# Recognizing a WD40 Surface with a Helical Minibinder

A protein surface that mixes exposed hydrocarbon, charged side chains and free backbone groups sets a binder competing tasks. It must cover the nonpolar patches without crowding them, and compensate the polar groups for the water it displaces. Here the surface belonged to a WD40 repeat domain-containing protein from Actinomycetes, and the binder was a helical protein of 69 residues. All structures and changes in binding came from a computational model's assessment of predicted interfaces, and none was measured.

Target sequence: MTFSPDGHVLATAANDSTVKLWNVTDPARPKSLGKPLAAHDEAVYSVTFSPDGHVLATAANDSTVRLWNVTDPADAVPLGSPLTGHTAAVRSVAFTPDGTTLASAGHDSTVRLWDVSDPADAVPLGSPLTGHTAAVRSVAFSPDGTTL

Starting binder: SREERERERIERQAFQFINELAERVVEAASRGLLSAREFFEKFSLLLAMQDAVQRGDPARFRALLQQFQ

The two are predicted to dock like this:
């Protein structure tokens, strides 16, 4: 679960593999926004907004990352095809502060980077980051986007 | 290994439990049962619990759950 950058939208992962969006402009009166997103076929582990609030990234037990146009959160639509490459559950996703790169951390002990400058045509950046002896559990960028 | 599969199962259950708590908090707020302050306090704890599961820190998860309840 996460809040949009402006704090007006809450994204929650449901146990039915959907993602729900809520208007929380008044946090004492949350209001559902549109229909639940049929985001994945399995449990969603991580949801995050791009820094401009227009893209939602979802990561799930089905080994995929998916991107959504949430410029209108009541009418979220898929952006491009699922991001594949992980061989096990994707546990965590994060955008760089400028929104051009997405990192994904998988139970396959890899971190993968994606160029999401055009989120409808996201592409892998280089090779998976490896060298861990255990599953990678979470990923984050520093505020300036220079470290994980 | 059997230990790795058990850890994965426990972690999945912890995420599912956090998701259930989040839905209860939103539902309570939608019914007018929470102030804005209470909503943010509950969600701050849920976000911290989510981070504790992601980092593999069960002692912190339990402490945060105690504060949540």
């Amino acid at each position: 679960m996460t809040f949009s950058p402006d704090g007006h939208v809450l994204a929650t992962a449901a146990n039915d593999s959907t993602v729900k969006l809520w208007n929380v402009t008044d946090p004492a009166r949350p209001k559902s926004l549109g229909k639940p997103l049929a985001a994945h076929d399995e449990a969603v582990y991580s949801v995050t907004f791009s820094p401009d609030g227009h893209v939602l990234a979802t990561a799930a037990n089905d080994s995929t990352v998916r991107l959504w146009n949430v410029t209108d959160p009541a009418d979220a639509v898929p952006l491009g095809s699922p991001l594949t490459g992980h061989t096990a559950a994707v546990r965590s996703v994060a955008f760089t502060p400028d929104g051009t790169t997405l990192a994904s951390a998988g139970h396959d002990s890899t971190v993968r980077l994606w160029d999401v400058s055009d989120p409808a045509d996201a592409v892998p950046l280089g090779s998976p980051l490896t060298g861990h002896t255990a599953a990678v559990r979470s990923v984050a960028f520093s505020p300036d986007g220079t470290t994980l | 290994s059997r230990e790795e599969r058990e850890r994965e199962r426990i972690e999945r259950q912890a995420f599912q439990f956090i998701n259930e708590l989040a839905e209860r908090v939103v539902e309570a707020a939608s019914r007018g049962l929470l102030s804005a302050r209470e909503f943010f306090e509950k969600f701050s704890l849920l976000l911290a619990m989510q981070d504790a599961v992601q980092r593999g820190d069960p002692a912190r998860f339990r402490a945060l759950l105690q504060q949540f309840q």

In the starting model, the binder's first helix ran from target H107, R91 and R137, past Y45 and N15, to W22 and P30. Its second helix lay against target M1, F3, L10 and P27. Each step was compared with the baseline, the best design up to that point.

## Step 1. F15→L and E23→W

In the first helix, binder F15 rested against target Y45, and binder E23 formed a salt bridge with target K20. Replacing both was computed to be strongly unfavorable, and the baseline stood. The variant could not be placed reliably on the target. Losing an aromatic contact or an ion pair could each account for this.

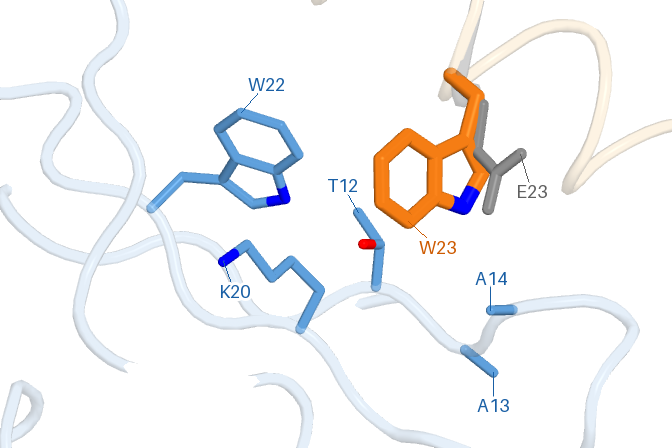
Binder E23→W near target K20 and W22, with the old side chain gray, the new one orange and target residues blue. Dashes in these pictures mark polar contacts in a single prediction; only those that persist from model to model count as bonds in the text.

## Step 2. E11→Y and I18→V

Binder E11 made salt bridges with target R91 and R137, while binder I18 only grazed target M1. The pair of substitutions was computed to be favorable and became the baseline.

The new tyrosine lay against target Y45 and R91, binder E8 picked up a salt bridge to R91, and V18 remained marginal. An aromatic ring can cover both a neighboring ring and the flat face of an arginine, which may be worth more than exposed ion pairs. Y11 was the likelier contributor, although it was not tested alone.

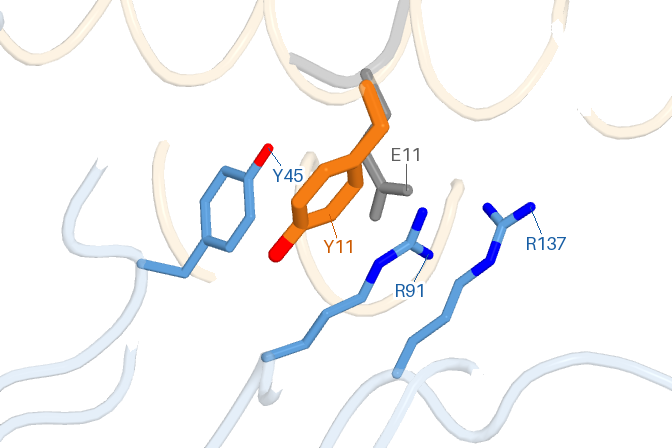
Binder E11→Y beside target Y45, R91 and R137.

## Step 3. Q50→E

Binder Q50, in the second helix, touched target M1 and hydrogen-bonded to its backbone. Glutamate was computed to be about neutral and was not adopted. It preserved both interactions, suggesting that length and hydrogen bonding mattered more here than charge.

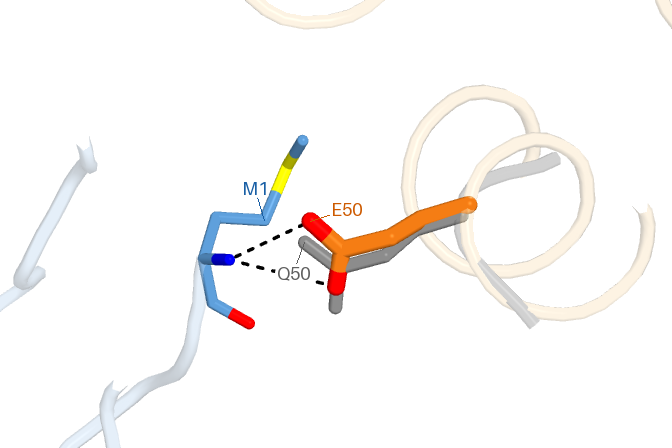
Binder Q50→E beside target M1.

## Step 4. Q16→H, S35→W and F39→Y

Binder Q16 lay against target N15, with a backbone hydrogen bond between them. Binder S35, in a loop, brushed target A28, and binder F39 contacted target F3, P27 and P30. Together the substitutions were computed to be highly unfavorable and were discarded.

No dependable bound arrangement emerged. A hydroxyl among nonpolar groups or a bulky indole in the loop might have been responsible, but the histidine could not be excluded.

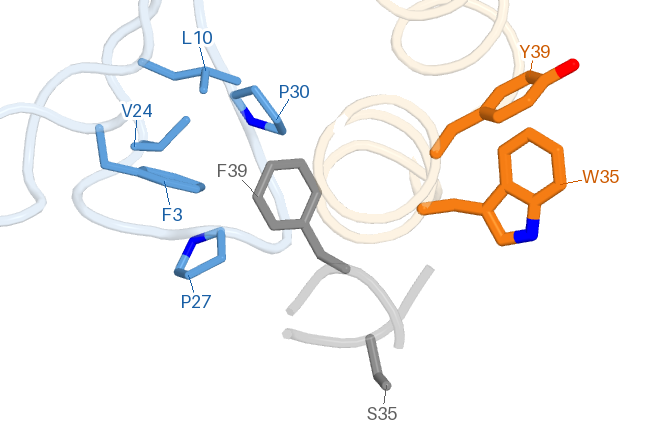
Binder F39→Y and S35→W, laid onto the earlier design's pose, near target F3, L10, V24, P27 and P30.

## Step 5. A29→W

The methyl group of binder A29, late in the first helix, sat against target P30. Tryptophan was computed to be unfavorable by a wide margin, so alanine stayed.

The indole reached target V24, P27 and P30 and hydrogen-bonded to the P27 backbone. Elsewhere, however, binder V26 lost target P30, binder N19 lost its bond to the target A13 backbone, and binder R12 lost its packing against target Y45. The large ring probably displaced the helix, gaining local contact at the expense of the overall fit.

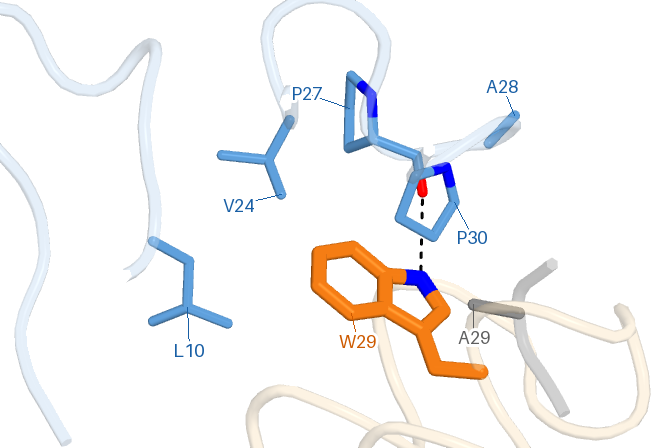
Binder A29→W beside target V24, P27, A28 and P30.

## Step 6. V26→I

One turn earlier, binder V26 nestled against target W22 and P30. The change to isoleucine was computed to be favorable and was carried forward.

I26 kept those partners and also reached target L10, although binder F39 lost touch with target P30. The added carbon apparently filled spare nonpolar space while preserving the branched shape of valine.

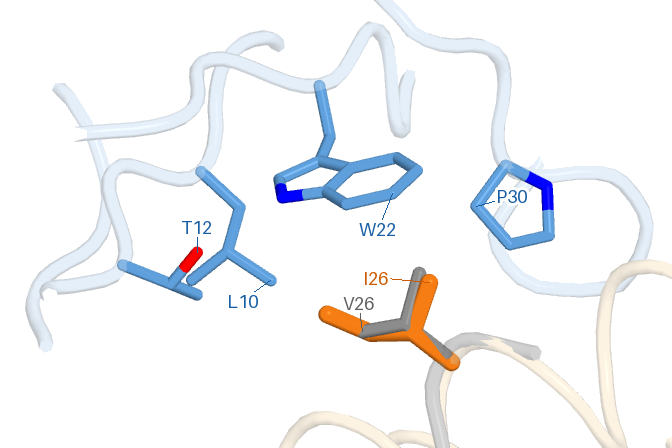
Binder V26→I among target L10, T12, W22 and P30.

## Step 7. Y11→I, F15→Y and L47→F

Binder Y11 covered target Y45 and R91, binder F15 also met Y45, and binder L47 lay against target M1 and F3. This combination was computed to be unfavorable, leaving the baseline in place.

I11 retained only target R91, Y15 still met target Y45, and F47 added target T2. Binder A22 lost contact with target M1, and binder R7 came near the like charge of target R137. Removing the ring at position 11 was a plausible cause, though not an isolated one.

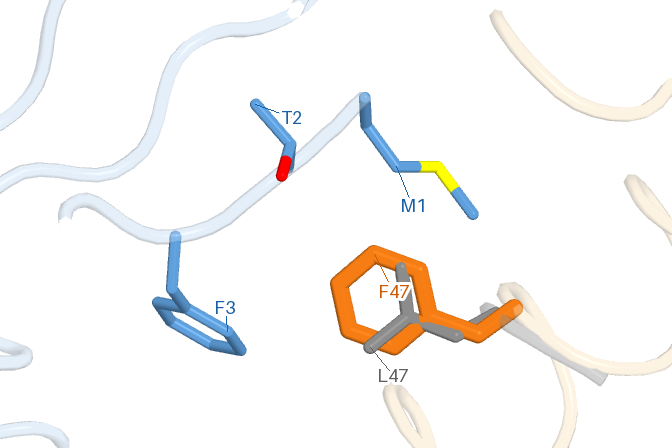
Binder L47→F beside target M1, T2 and F3.

## Step 8. E8→L and F43→P

Binder E8 lay against target H107 and hydrogen-bonded to it. Binder F43, in the second helix, engaged target M1, F3 and L10. The computed effect was severely unfavorable, and neither substitution was kept.

The model found no convincing complex. Proline was the stronger suspect, since it removes the aromatic ring and lacks the backbone NH that a helix needs.

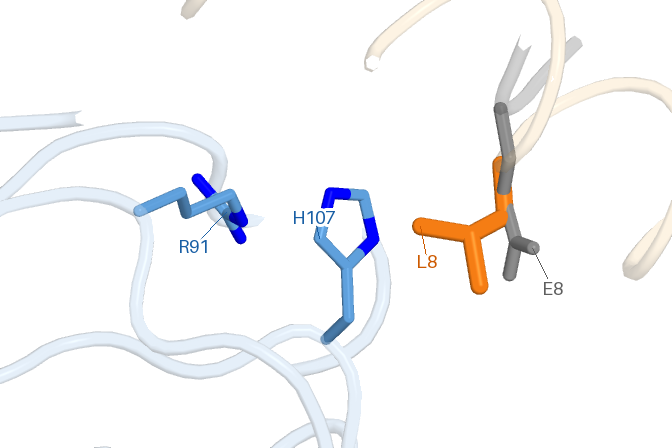
Binder E8→L near target R91 and H107.

## Step 9. R12→V and Q50→W

Binder R12 by now only skimmed target Y45, while binder Q50 held target M1 through packing and a bond to its backbone. The variant was computed to be markedly unfavorable and was set aside.

V12 and W50 each made only glancing contact with target Y45, and the position 50 interactions with M1 were gone. Their loss may explain the result, though valine's poor helix propensity could also have contributed.

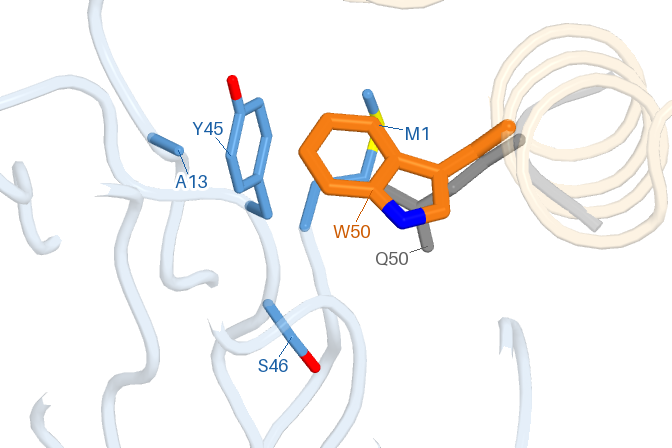
Binder Q50→W with target M1, A13, Y45 and S46.

## Step 10. F39→V

Binder F39 spanned target F3 and P27. Shortening it to valine was computed to be unfavorable, and phenylalanine was retained.

V39 reached only target P27. Binder A22 also lost target M1, and binder S30 lost its bond to the target P30 backbone, while binder F15 gained target V44. Valine was evidently too short to bridge the patch, and the helices may have shifted in response.

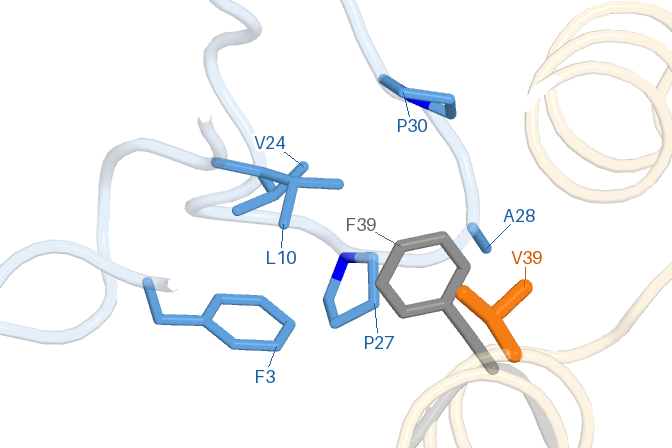
Binder F39→V near target F3, L10, V24 and P27.

## Step 11. R12→K, E20→D and A29→L

Binder R12 and E20 made fleeting contact with target Y45 and N15, respectively, and binder A29 abutted target P30. Changing all three was computed to be deeply unfavorable, so the baseline held.

The binder's position became too uncertain to assign contacts. The lysine and aspartate preserved charge, whereas leucine added bulk where tryptophan had already fared badly. Crowding at position 29 was therefore a reasonable inference.

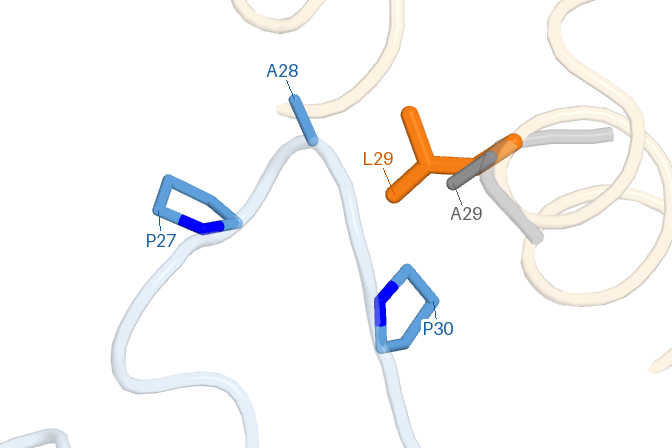
Binder A29→L beside target P27, A28 and P30.

## Step 12. E8→S and F43→Y

Binder E8 was hydrogen-bonded to target H107, and binder F43 sat among target M1, F3 and L10. These substitutions were computed to be very unfavorable and were dropped.

S8 only brushed target Y45, N61 and H107. Y43 kept its neighbors, but binder F39 and L47 lost target F3, and binder A36 lost target P27. The hydroxyl may have unsettled the nonpolar packing of the second helix, although the shortened residue 8 could have shared the blame.

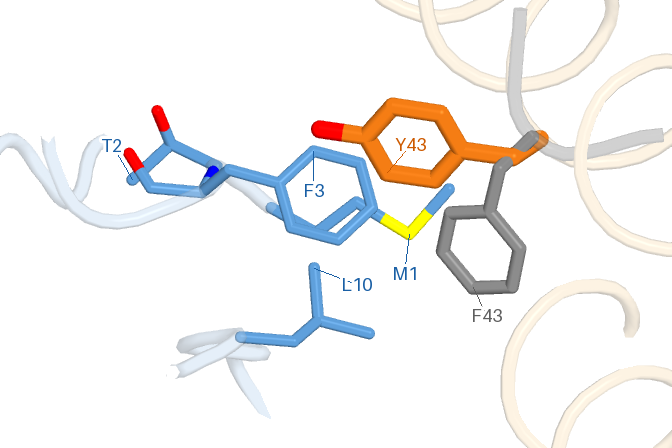
Binder F43→Y among target M1, T2, F3 and L10.

## Step 13. Q16→S

Binder Q16 leaned on target N15 and shared a backbone hydrogen bond with it. Serine left the computed binding essentially unchanged, and glutamine remained.

S16 kept the backbone bond and exchanged the packing for another hydrogen bond to target N15, while binder F15 gained target V44. A small polar side chain appeared sufficient here.

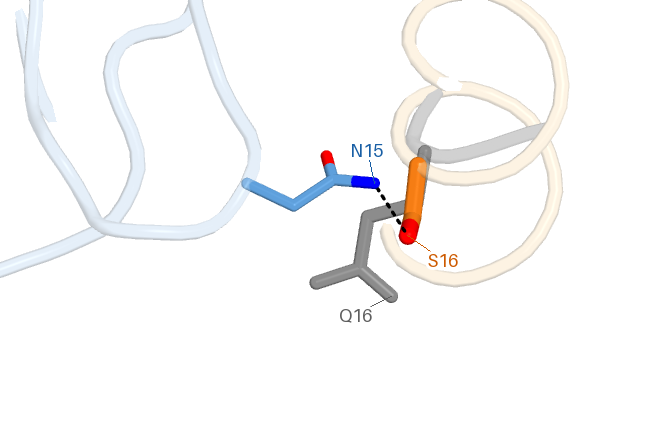
Binder Q16→S beside target N15.

## Step 14. E20→D and E27→Q

Binder E20 lay at the fringe of target N15, and binder E27 had no lasting partner on the target. The pair was computed to be roughly neutral and was not taken up.

D20 stayed marginal, and Q27 merely grazed target W22. This tolerance suggested that E20→D had not been the main problem in step 11.

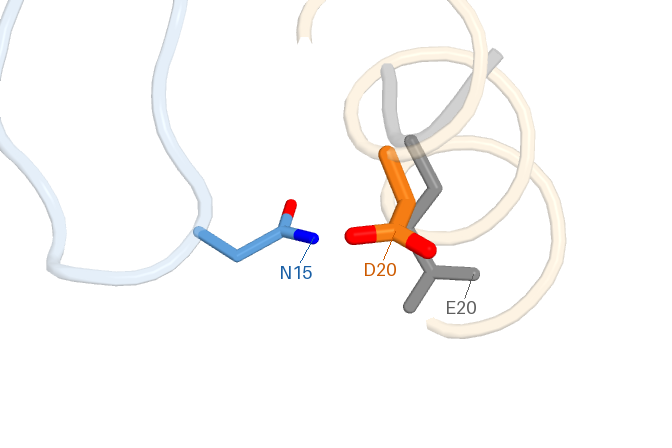
Binder E20→D near target N15.

## Step 15. A59→R

Binder A59, in the third helix, made no persistent contact with the target. Arginine made little computed difference, so the baseline continued. It too remained clear of the target, which probably explained the indifference.

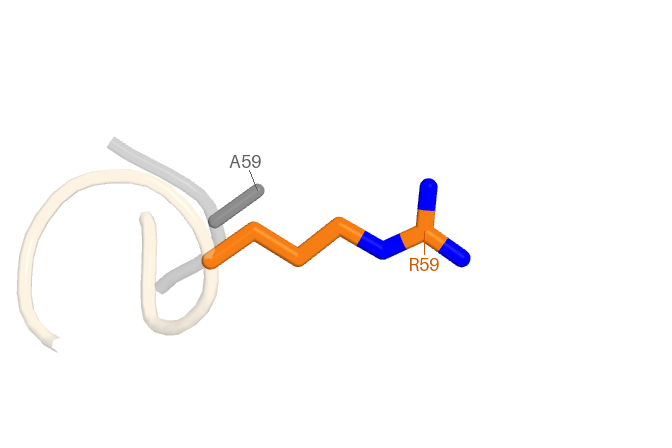
Binder A59→R, with no target residue close enough to be drawn.

## Step 16. E8→K and L34→I

Binder E8 touched and hydrogen-bonded to target H107, while binder L34, in the loop, skirted target A28. The computed outcome was neither favorable nor unfavorable, and the substitutions were not retained.

K8 lost the hydrogen bond but still lay against target H107, and I34 remained peripheral. Since charge reversal was tolerated, neither the acid nor its hydrogen bond seemed essential.

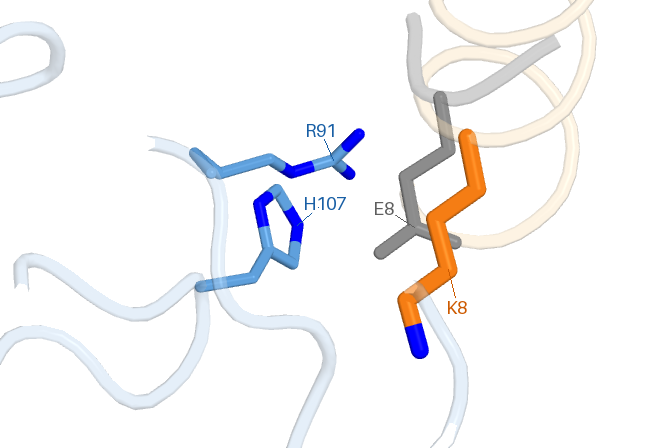
Binder E8→K near target R91 and H107.

## Step 17. F15→H, R24→Q and S30→Q

Binder F15 rested against target Y45, binder R24 had no regular target contact, and binder S30 hydrogen-bonded to the backbone of target P30. The three substitutions were computed to be favorable and gave a new baseline.

H15 kept the ring contact with target Y45 and added a hydrogen bond to its backbone. Q30 kept the bond to target P30 and also packed against that residue, while Q24 stayed out of contact. Combining packing with hydrogen bonding at positions 15 and 30 probably helped, but the contributions could not be separated.

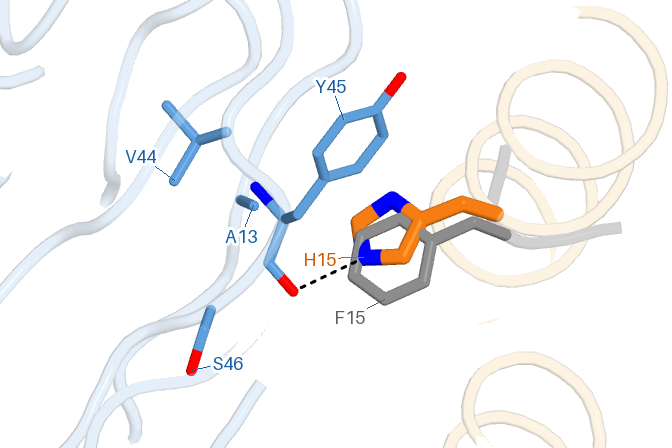
Binder F15→H among target A13, V44, Y45 and S46.

## The resulting design

The best design carried E11→Y, F15→H, I18→V, R24→Q, V26→I and S30→Q. Its interface was modelled with confidence, and its predicted binding was far more favorable than that of the starting binder.

Final binder: SREERERERIYRQAHQFVNELAEQVIEAAQRGLLSAREFFEKFSLLLAMQDAVQRGDPARFRALLQQFQ

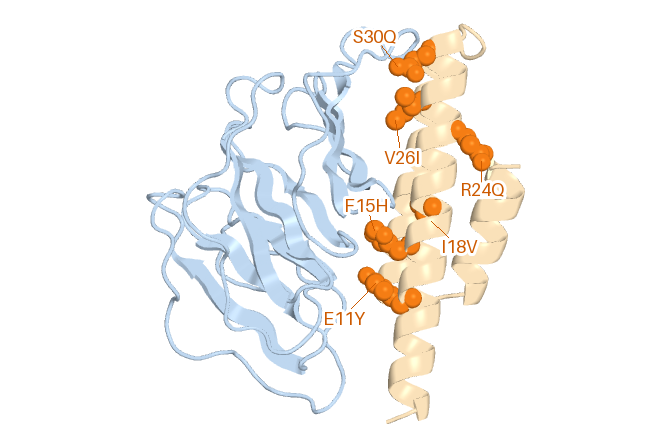
The whole final complex, with the target pale blue, the binder pale orange and side chains that differ from the start as orange spheres.

## What this target asks of a binder

The predictions favored closely fitted hydrocarbon over the target's nonpolar patch. Isoleucine at binder position 26 reached target L10, W22 and P30, with a small alanine beside it at 29. On the second helix, phenylalanines at 39 and 43, supported by F40, L46 and L47, covered target M1, F3, L10 and P27.

Around target Y45 and R91, the preferred designs had tyrosine at binder position 11 and histidine at 15, although both arrived alongside other substitutions. Polar side chains secured the target backbone, with binder N19 bonding to A13, Q30 to P30, and glutamine or glutamate at 50 to M1. Binder E23 paired with target K20. Binder positions 8, 16, 20, 27, 34 and 59 tolerated at least some change.

The clearest predicted liabilities were bulk at binder position 29 and a shortened side chain at 39. Evidence from combined substitutions also argued against tyrosine at 39 or 43, proline within the second helix, and tryptophan at 23 or 50. Overall, the predictions favored modest additions that preserved the existing fit of both helices.